# Side-chain swaps in a minibinder against ribosomal protein uL24

The target is uL24, a protein of the large ribosomal subunit of Thermosipho melanesiensis. The site considered here spans short helices, strands and loops, and carries many lysines and arginines alongside some acidic and nonpolar residues.

Target sequence: MARKIKKGDTVKVLSGKDKGKTGEVVTVIPKEDKVVVRGVNIVKRHQRPNAQMRQGGIIEKEAPIYVCKVALVCPSCGQATRVGFRFLDDGRKVRYCKKCGEVIDK

Starting minibinder, 91 residues: DYTMTEKEKKEFLELFKKNKETLKEYADEADDDEDYFLAAMAVFVKHFEIDFDYDNDAYILRSKKTGKLYVLNKDKDRAEIVKMVKEVIYA

Here is the predicted structure of the unmutated complex.
Amino acid sequence: MARKIKKGDTVKVLSGKDKGKTGEVVTVIPKEDKVVVRGVNIVKRHQRPNAQMRQGGIIEKEAPIYVCKVALVCPSCGQATRVGFRFLDDGRKVRYCKKCGEVIDK
Amino acid sequence: DYTMTEKEKKEFLELFKKNKETLKEYADEADDDEDYFLAAMAVFVKHFEIDFDYDNDAYILRSKKTGKLYVLNKDKDRAEIVKMVKEVIYA
Repeated sequence: MARKIKKGDTVKVLSGKDKGKTGEVVTVIPKEDKVVVRGVNIVKRHQRPNAQMRQGGIIEKEAPIYVCKVALVCPSCGQATRVGFRFLDDGRKVRYCKKCGEVIDK
Repeated sequence: DYTMTEKEKKEFLELFKKNKETLKEYADEADDDEDYFLAAMAVFVKHFEIDFDYDNDAYILRSKKTGKLYVLNKDKDRAEIVKMVKEVIYA
């Protein structure tokens, strides 16, 4: 099954505490149907001491959110959109923006 | 067999009927079954606290209203969930 939201996409949060925020997808977790979006769903956690951070401490980190809570922001038209699939003449399966029709995976 | 029962299936169908507008919003211009399943997930996140059981590849859904637990097998129940969503949207 082809992935509609990929690492590197800009997405807009559609619901929940971060509704209206946009950010870059930094991780996709297909097994849980979740993504991690930069600047979205920030939680605090304790970092244990290690060689790089001897004392540890409290860090802020993006926690995963359900992919159904985001929409792709189309790089061509700038709108939050649904993604479709079609085949190019060379046989590649590409994503396209359902609002403006432009190919997303160029 | 960590999967939804026939009783749970009927309860999910009623939930989908009550949330038809959410389903239509997420499934508008749907291309494949993933879109319909994600529409179902959009309804579930509104009504349940959701956890994932890695040993059984199943969602554990805890009703925010009643605390009742439901099981949804990610793979085994996907087709039936998609079918129910389509029935509600296009009824």

All structures and binding changes here come from a computational prediction of the complex, with nothing measured at the bench. Each step alters binder residues in the parent sequence, meaning the best design so far, and is compared with it.

## Step 1: Asp31Trp/Glu34Gln

Loop residue Asp31 becomes aromatic, and Glu34 in helix 2 loses its charge. Neither has assignable contacts, because the starting design cannot be placed reliably on the target. Predicted binding is about the same, the placement stays uncertain, and the swaps are dropped.

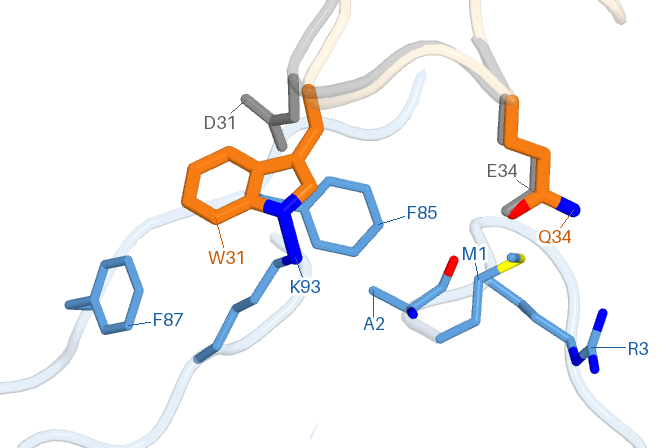
Asp31Trp/Glu34Gln with the old binder laid onto the new pose, old side chains in gray, new ones in orange, and target Met1, Ala2, Arg3, Phe85, Phe87 and Lys93 in blue. Dashes in these pictures mark polar contacts in a single prediction; the text goes by what most predictions agree on, which may be fewer bonds.

## Step 2: Phe37His/Ile50Leu

Phe37 in helix 2 becomes a more polar ring and Ile50 in strand 1 becomes its isomer, again with no contacts to start from. The predicted effect is positive, and this becomes the parent sequence. In the now credible complex, His37 grazes target Asp33 and Leu50 rests against target Tyr66. Histidine may suit an acidic neighbor better than phenylalanine, though this step cannot separate the swaps.

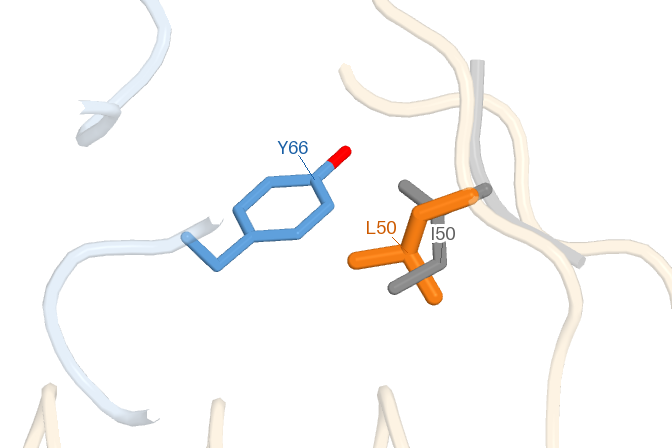
Ile50Leu beside target Tyr66.

## Step 3: Val45Trp/Tyr59Met

Val45 in helix 2 nestles against target Tyr66, Cys68 and Lys69, while Tyr59 in strand 2 hydrogen-bonds to target Asp33 and the backbone of Glu32. The modelled interaction gets much weaker, and no reliable placement remains. Crowding by tryptophan, loss of the tyrosine hydroxyl, or both could be responsible.

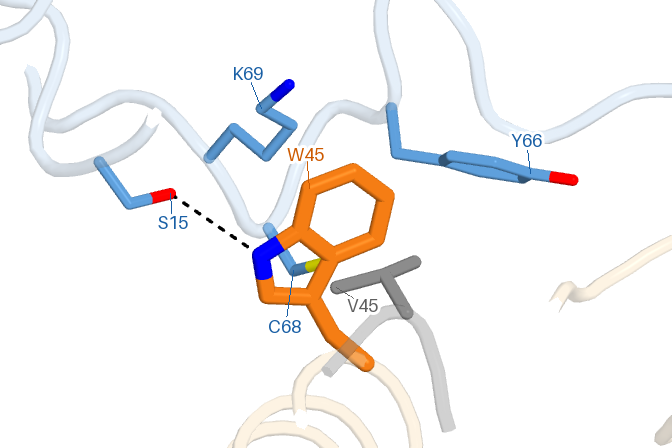
Val45Trp with target Ser15, Tyr66, Cys68 and Lys69.

## Step 4: Leu72Glu

Leu72 in strand 3, which has no consistent target contact, becomes acidic. The variant ties with the parent sequence and is not kept. Glu72 also stays clear of the target, which probably explains the indifference, although some polar contacts rearrange elsewhere.

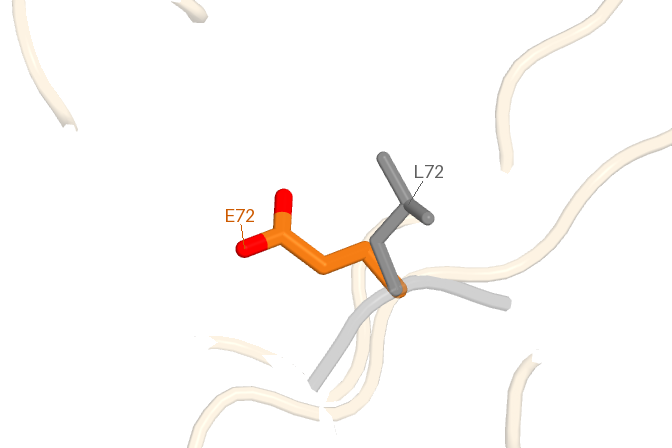
Leu72Glu, with no target residue near enough to draw.

## Step 5: Asp28Gln/Tyr59His

Loop residue Asp28 only brushes target Lys98, whereas Tyr59 hydrogen-bonds to target Glu32 and Asp33. The pair of swaps underperforms in silico and leaves the binding mode uncertain. Histidine may be too short to reproduce tyrosine's bonds, but Gln28 could share the blame.

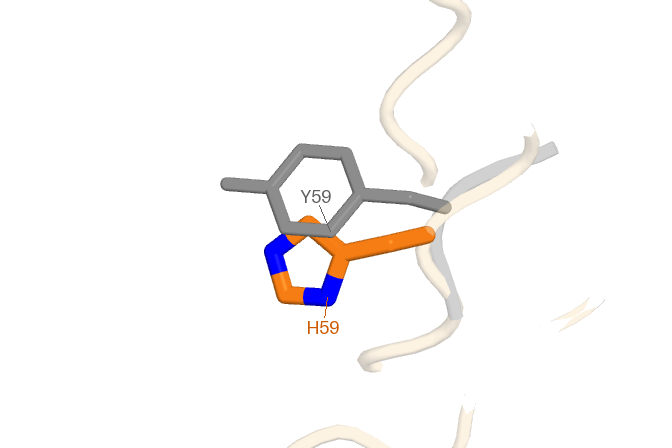
Tyr59His with the old binder laid onto the new pose and no target residue within drawing range.

## Step 6: Glu29Asp/Glu34Asp

Two acidic side chains are shortened. Loop residue Glu29 lies against target Lys98 and bonds to it through its backbone, while Glu34 skims the target's N-terminus. The predicted effect is neutral, so the parent sequence stands. Asp29 keeps the Lys98 contacts and adds a salt bridge to target Arg82, and Asp34 meets target Met1. Hydrogen bonds lost elsewhere may offset these gains.

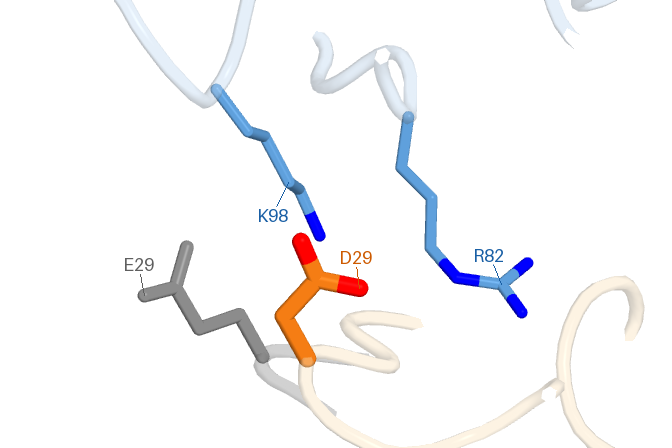
Glu29Asp with target Arg82 and Lys98.

## Step 7: Leu50Ile/Asp57Gly

Leu50 contacts target Tyr66, and Asp57 in strand 2 forms a salt bridge with target Lys31. Predicted binding hardly moves, and neither swap is retained. Ile50 still meets Tyr66, while glycine gives up the bridge. A new hydrogen bond from binder His37 to target Asp33 may compensate.

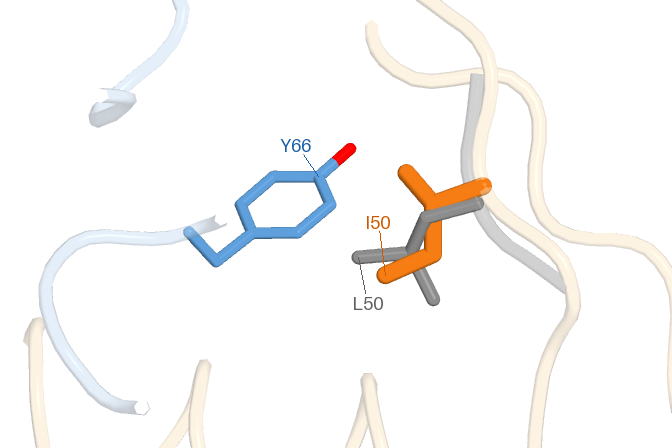
Leu50Ile next to target Tyr66.

## Step 8: Ala42Ser/Leu50Ile

Ala42 in helix 2 sits against target Cys68, and Leu50 against target Tyr66. This variant is inferior by the score. Both new residues keep those partners, but binder Tyr26 loses its hydrogen bond to the Cys68 backbone. A hydroxyl may be unwelcome in this close nonpolar contact, although serine is not tested alone.

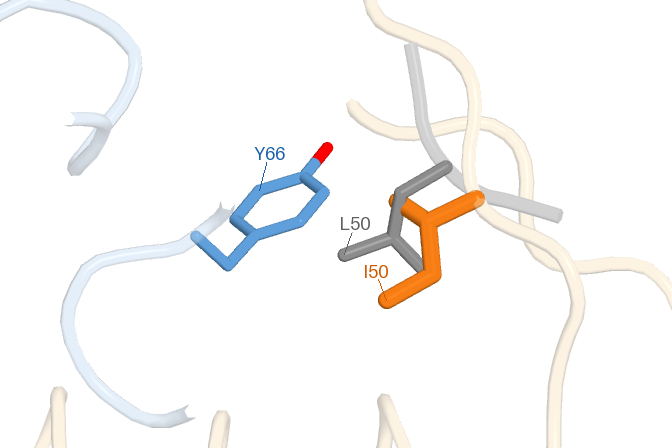
Leu50Ile and the ring of target Tyr66.

## Step 9: Lys46Glu/Lys74Ala

Lys46 in helix 2 has no lasting target partner. Loop residue Lys74 pairs with target Asp33 and hydrogen-bonds to the backbone of target Pro30 and Lys31. The modelled interaction is essentially unchanged, and the parent sequence stays. Neither new residue engages the target, but binder His37 gains a bond to Asp33, perhaps covering for the missing lysine.

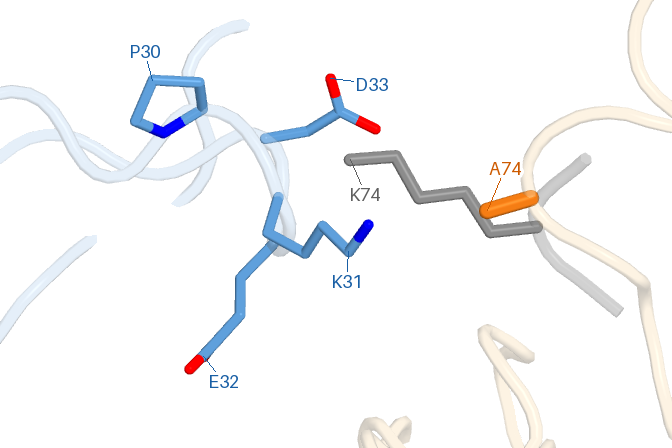
Lys74Ala with target Pro30, Lys31, Glu32 and Asp33.

## Step 10: Val45Tyr/Lys74Asp

Val45, tucked against target Tyr66, Cys68 and Lys69, becomes aromatic, and Lys74, the partner of target Asp33, reverses charge. Predicted binding is far weaker, with no dependable pose. Excess bulk at position 45 would agree with step 3, and repulsion between Asp74 and the target's acids is also plausible.

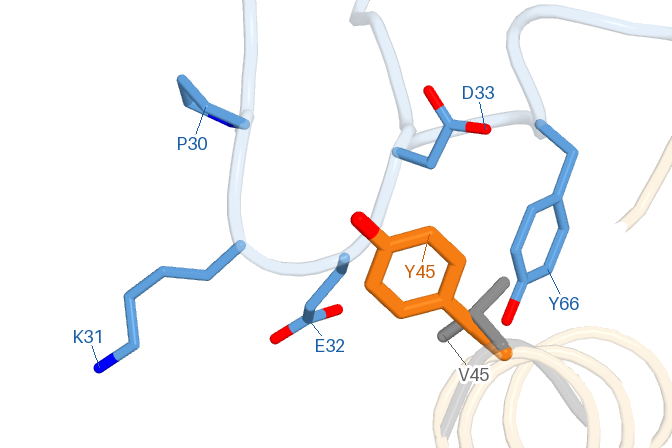
Val45Tyr with the old binder laid onto the new pose, showing target Pro30 through Asp33 and Tyr66.

## Step 11: His37Arg/Leu50Ile

His37 only just reaches target Asp33, and Leu50 leans on target Tyr66. The variant outperforms the parent sequence in silico by a wide margin and replaces it. Arg37 forms a salt bridge with Asp33, binder Leu38 settles against the same residue, and Ile50 keeps the Tyr66 contact.

With isoleucine restored, only Phe37Arg separates this design from the start, so its advantage over the start belongs to arginine. Long reach and a dependable positive charge probably suit the aspartate better than either ring.

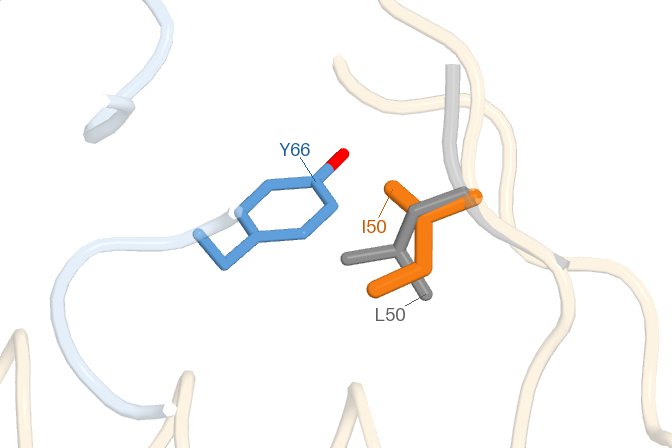
Leu50Ile alongside target Tyr66.

## Step 12: Tyr26Gln/Met41Tyr

Tyr26 in helix 1 lies against target Cys68 and Arg82 and hydrogen-bonds to both, while Met41 in helix 2 touches target Tyr66. The predicted effect is strongly negative, and the binder can no longer be placed with confidence. Glutamine may lack the necessary ring surface, or a rigid tyrosine may not fit where methionine does.

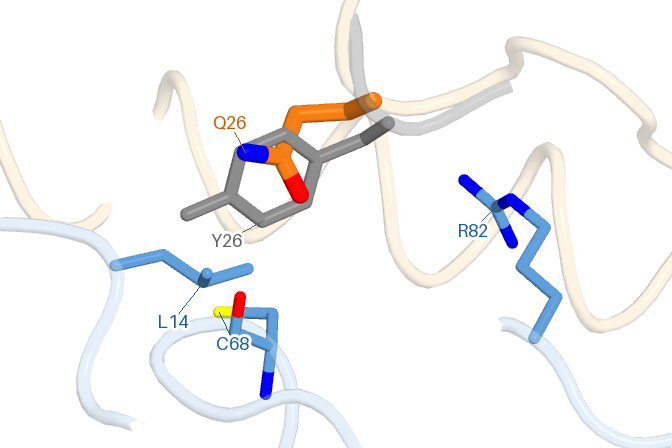
Tyr26Gln with the old binder laid onto the new pose, showing target Leu14, Cys68 and Arg82.

## Step 13: Leu38Asn/Tyr54Trp

Leu38 in helix 2 contacts target Asp33. Loop residue Tyr54 lies along target Lys31 and Glu32, hydrogen-bonding to the latter. By the score, the result is far inferior. Trp54 preserves tyrosine's contacts, whereas Asn38 shifts to target Cys68, and binder Arg37 comes close to target Arg3. Lost nonpolar surface and this meeting of like charges may explain the drop, but tryptophan cannot be cleared.

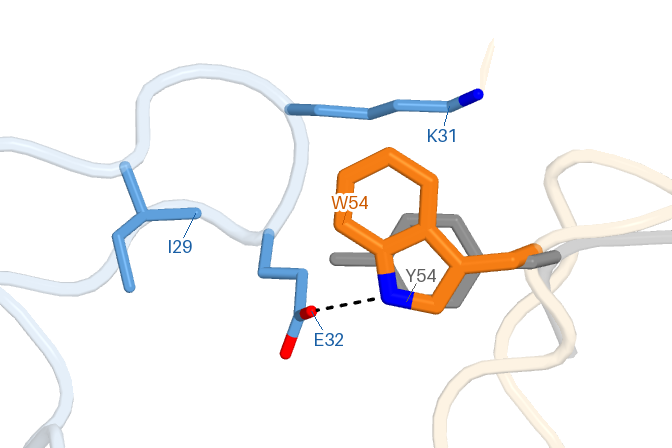
Tyr54Trp with target Ile29, Lys31 and Glu32.

## Step 14: Asp57Gln

A neutral amide replaces the acid that pairs with target Lys31. The modelled interaction gets weaker. Gln57 scarcely reaches Lys31, and binder Phe52 loses its contact with that lysine too. Since glycine is tolerated here in step 7, the cost may reflect the Phe52 loss or the different parent sequence as much as the missing charge.

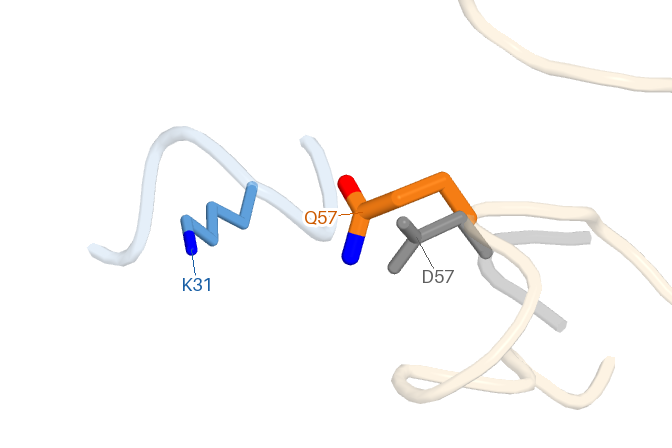
Asp57Gln near target Lys31.

## Step 15: Tyr26Phe/Tyr59Lys

Tyr26 hydrogen-bonds to target Cys68 and Arg82, and Tyr59 to target Glu32 and Asp33. With both replaced, predicted binding is much weaker and the pose becomes unreliable. Each swap removes a hydroxyl, so either could matter. Evidently a positive charge offered to the acidic patch is not sufficient in itself.

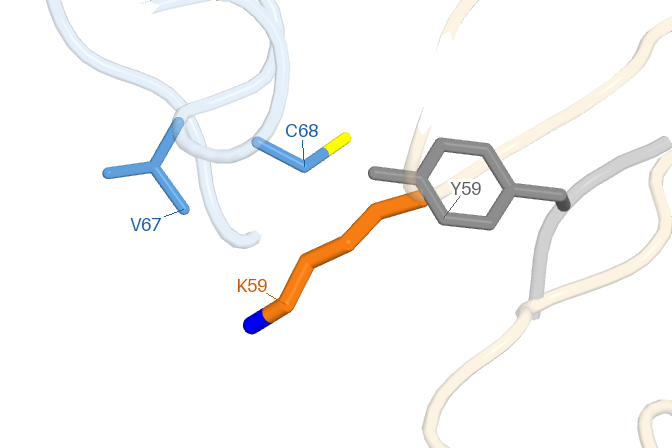
Tyr59Lys with the old binder laid onto the new pose, showing target Val67 and Cys68.

## Step 16: Lys46Glu

Lys46, still without a stable target contact, reverses charge on its own. The variant is superior by the score and becomes the parent sequence. Glu46 makes only glancing contact with target Ser15 and Lys69, so the benefit probably comes from a better charge match near Lys69. In step 9, Lys74Ala or the different background may mask it.

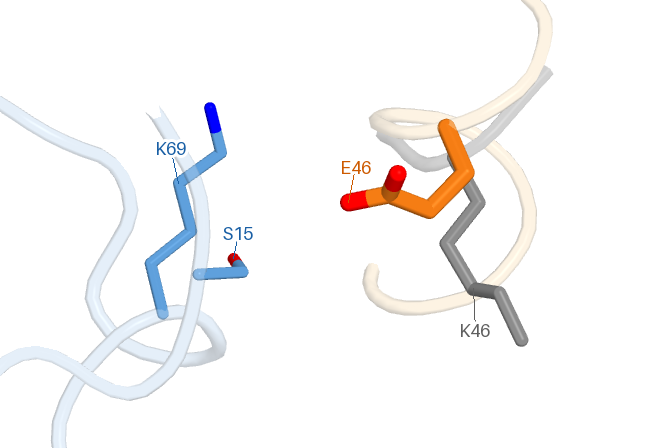
Lys46Glu with target Ser15 and Lys69.

## Step 17: Ala42Trp

Ala42, whose methyl group meets target Cys68, takes the largest side chain. The predicted effect is negative. Trp42 touches target Leu14, Ser15, Cys68 and Lys69, but binder Asp28 and Asp31 lose hydrogen bonds to target Lys98 and Phe85, respectively, as the loop's salt bridges rearrange. The added bulk seems to shift the binder at a cost that the extra contact does not repay.

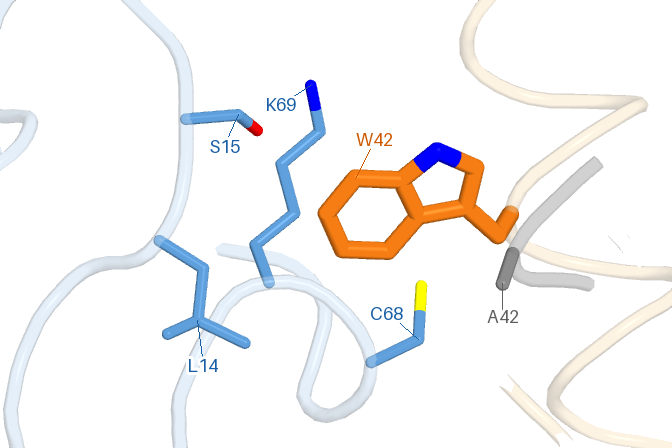
Ala42Trp with target Leu14, Ser15, Cys68 and Lys69.

## The design with Phe37Arg/Lys46Glu

The best design overall is that of step 16, which differs from the start by Phe37Arg/Lys46Glu. Its predicted binding is far stronger than the start's, and its interface is modelled with confidence.

Final sequence: DYTMTEKEKKEFLELFKKNKETLKEYADEADDDEDYRLAAMAVFVEHFEIDFDYDNDAYILRSKKTGKLYVLNKDKDRAEIVKMVKEVIYA

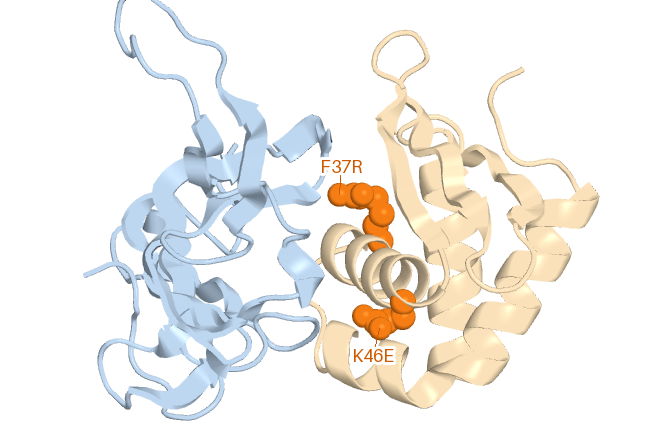
The whole final complex, with the target pale blue, the binder pale orange, and binder Arg37 and Glu46 as orange spheres.

## What this target wants from a binder

The predictions favor charges matched to each part of the site. The clearest preference is arginine at binder position 37, paired with target Asp33. Glutamate at 46 near target Lys69 and aspartate at 57 opposite target Lys31 also have support from single swaps. Binder Asp31, Asp32 and Asp35 meet target Arg3 and Lys4 in the model, though their individual worth is untested.

Around target Tyr66 and Cys68, the favored binder surface is nonpolar and modest in size: Met41, Ala42, Val45 and Ile50. Binder Tyr26 and Tyr59 supply hydrogen bonds, while Leu38, Phe52 and Tyr54 cover target Lys31 through Asp33.

The predictions argue against tryptophan at binder position 42. Less certainly, because the evidence comes from paired swaps, they disfavor serine at 42, aromatics at 41 or 45, a polar residue at 38, an acid at 74, and replacing Tyr26 or Tyr59.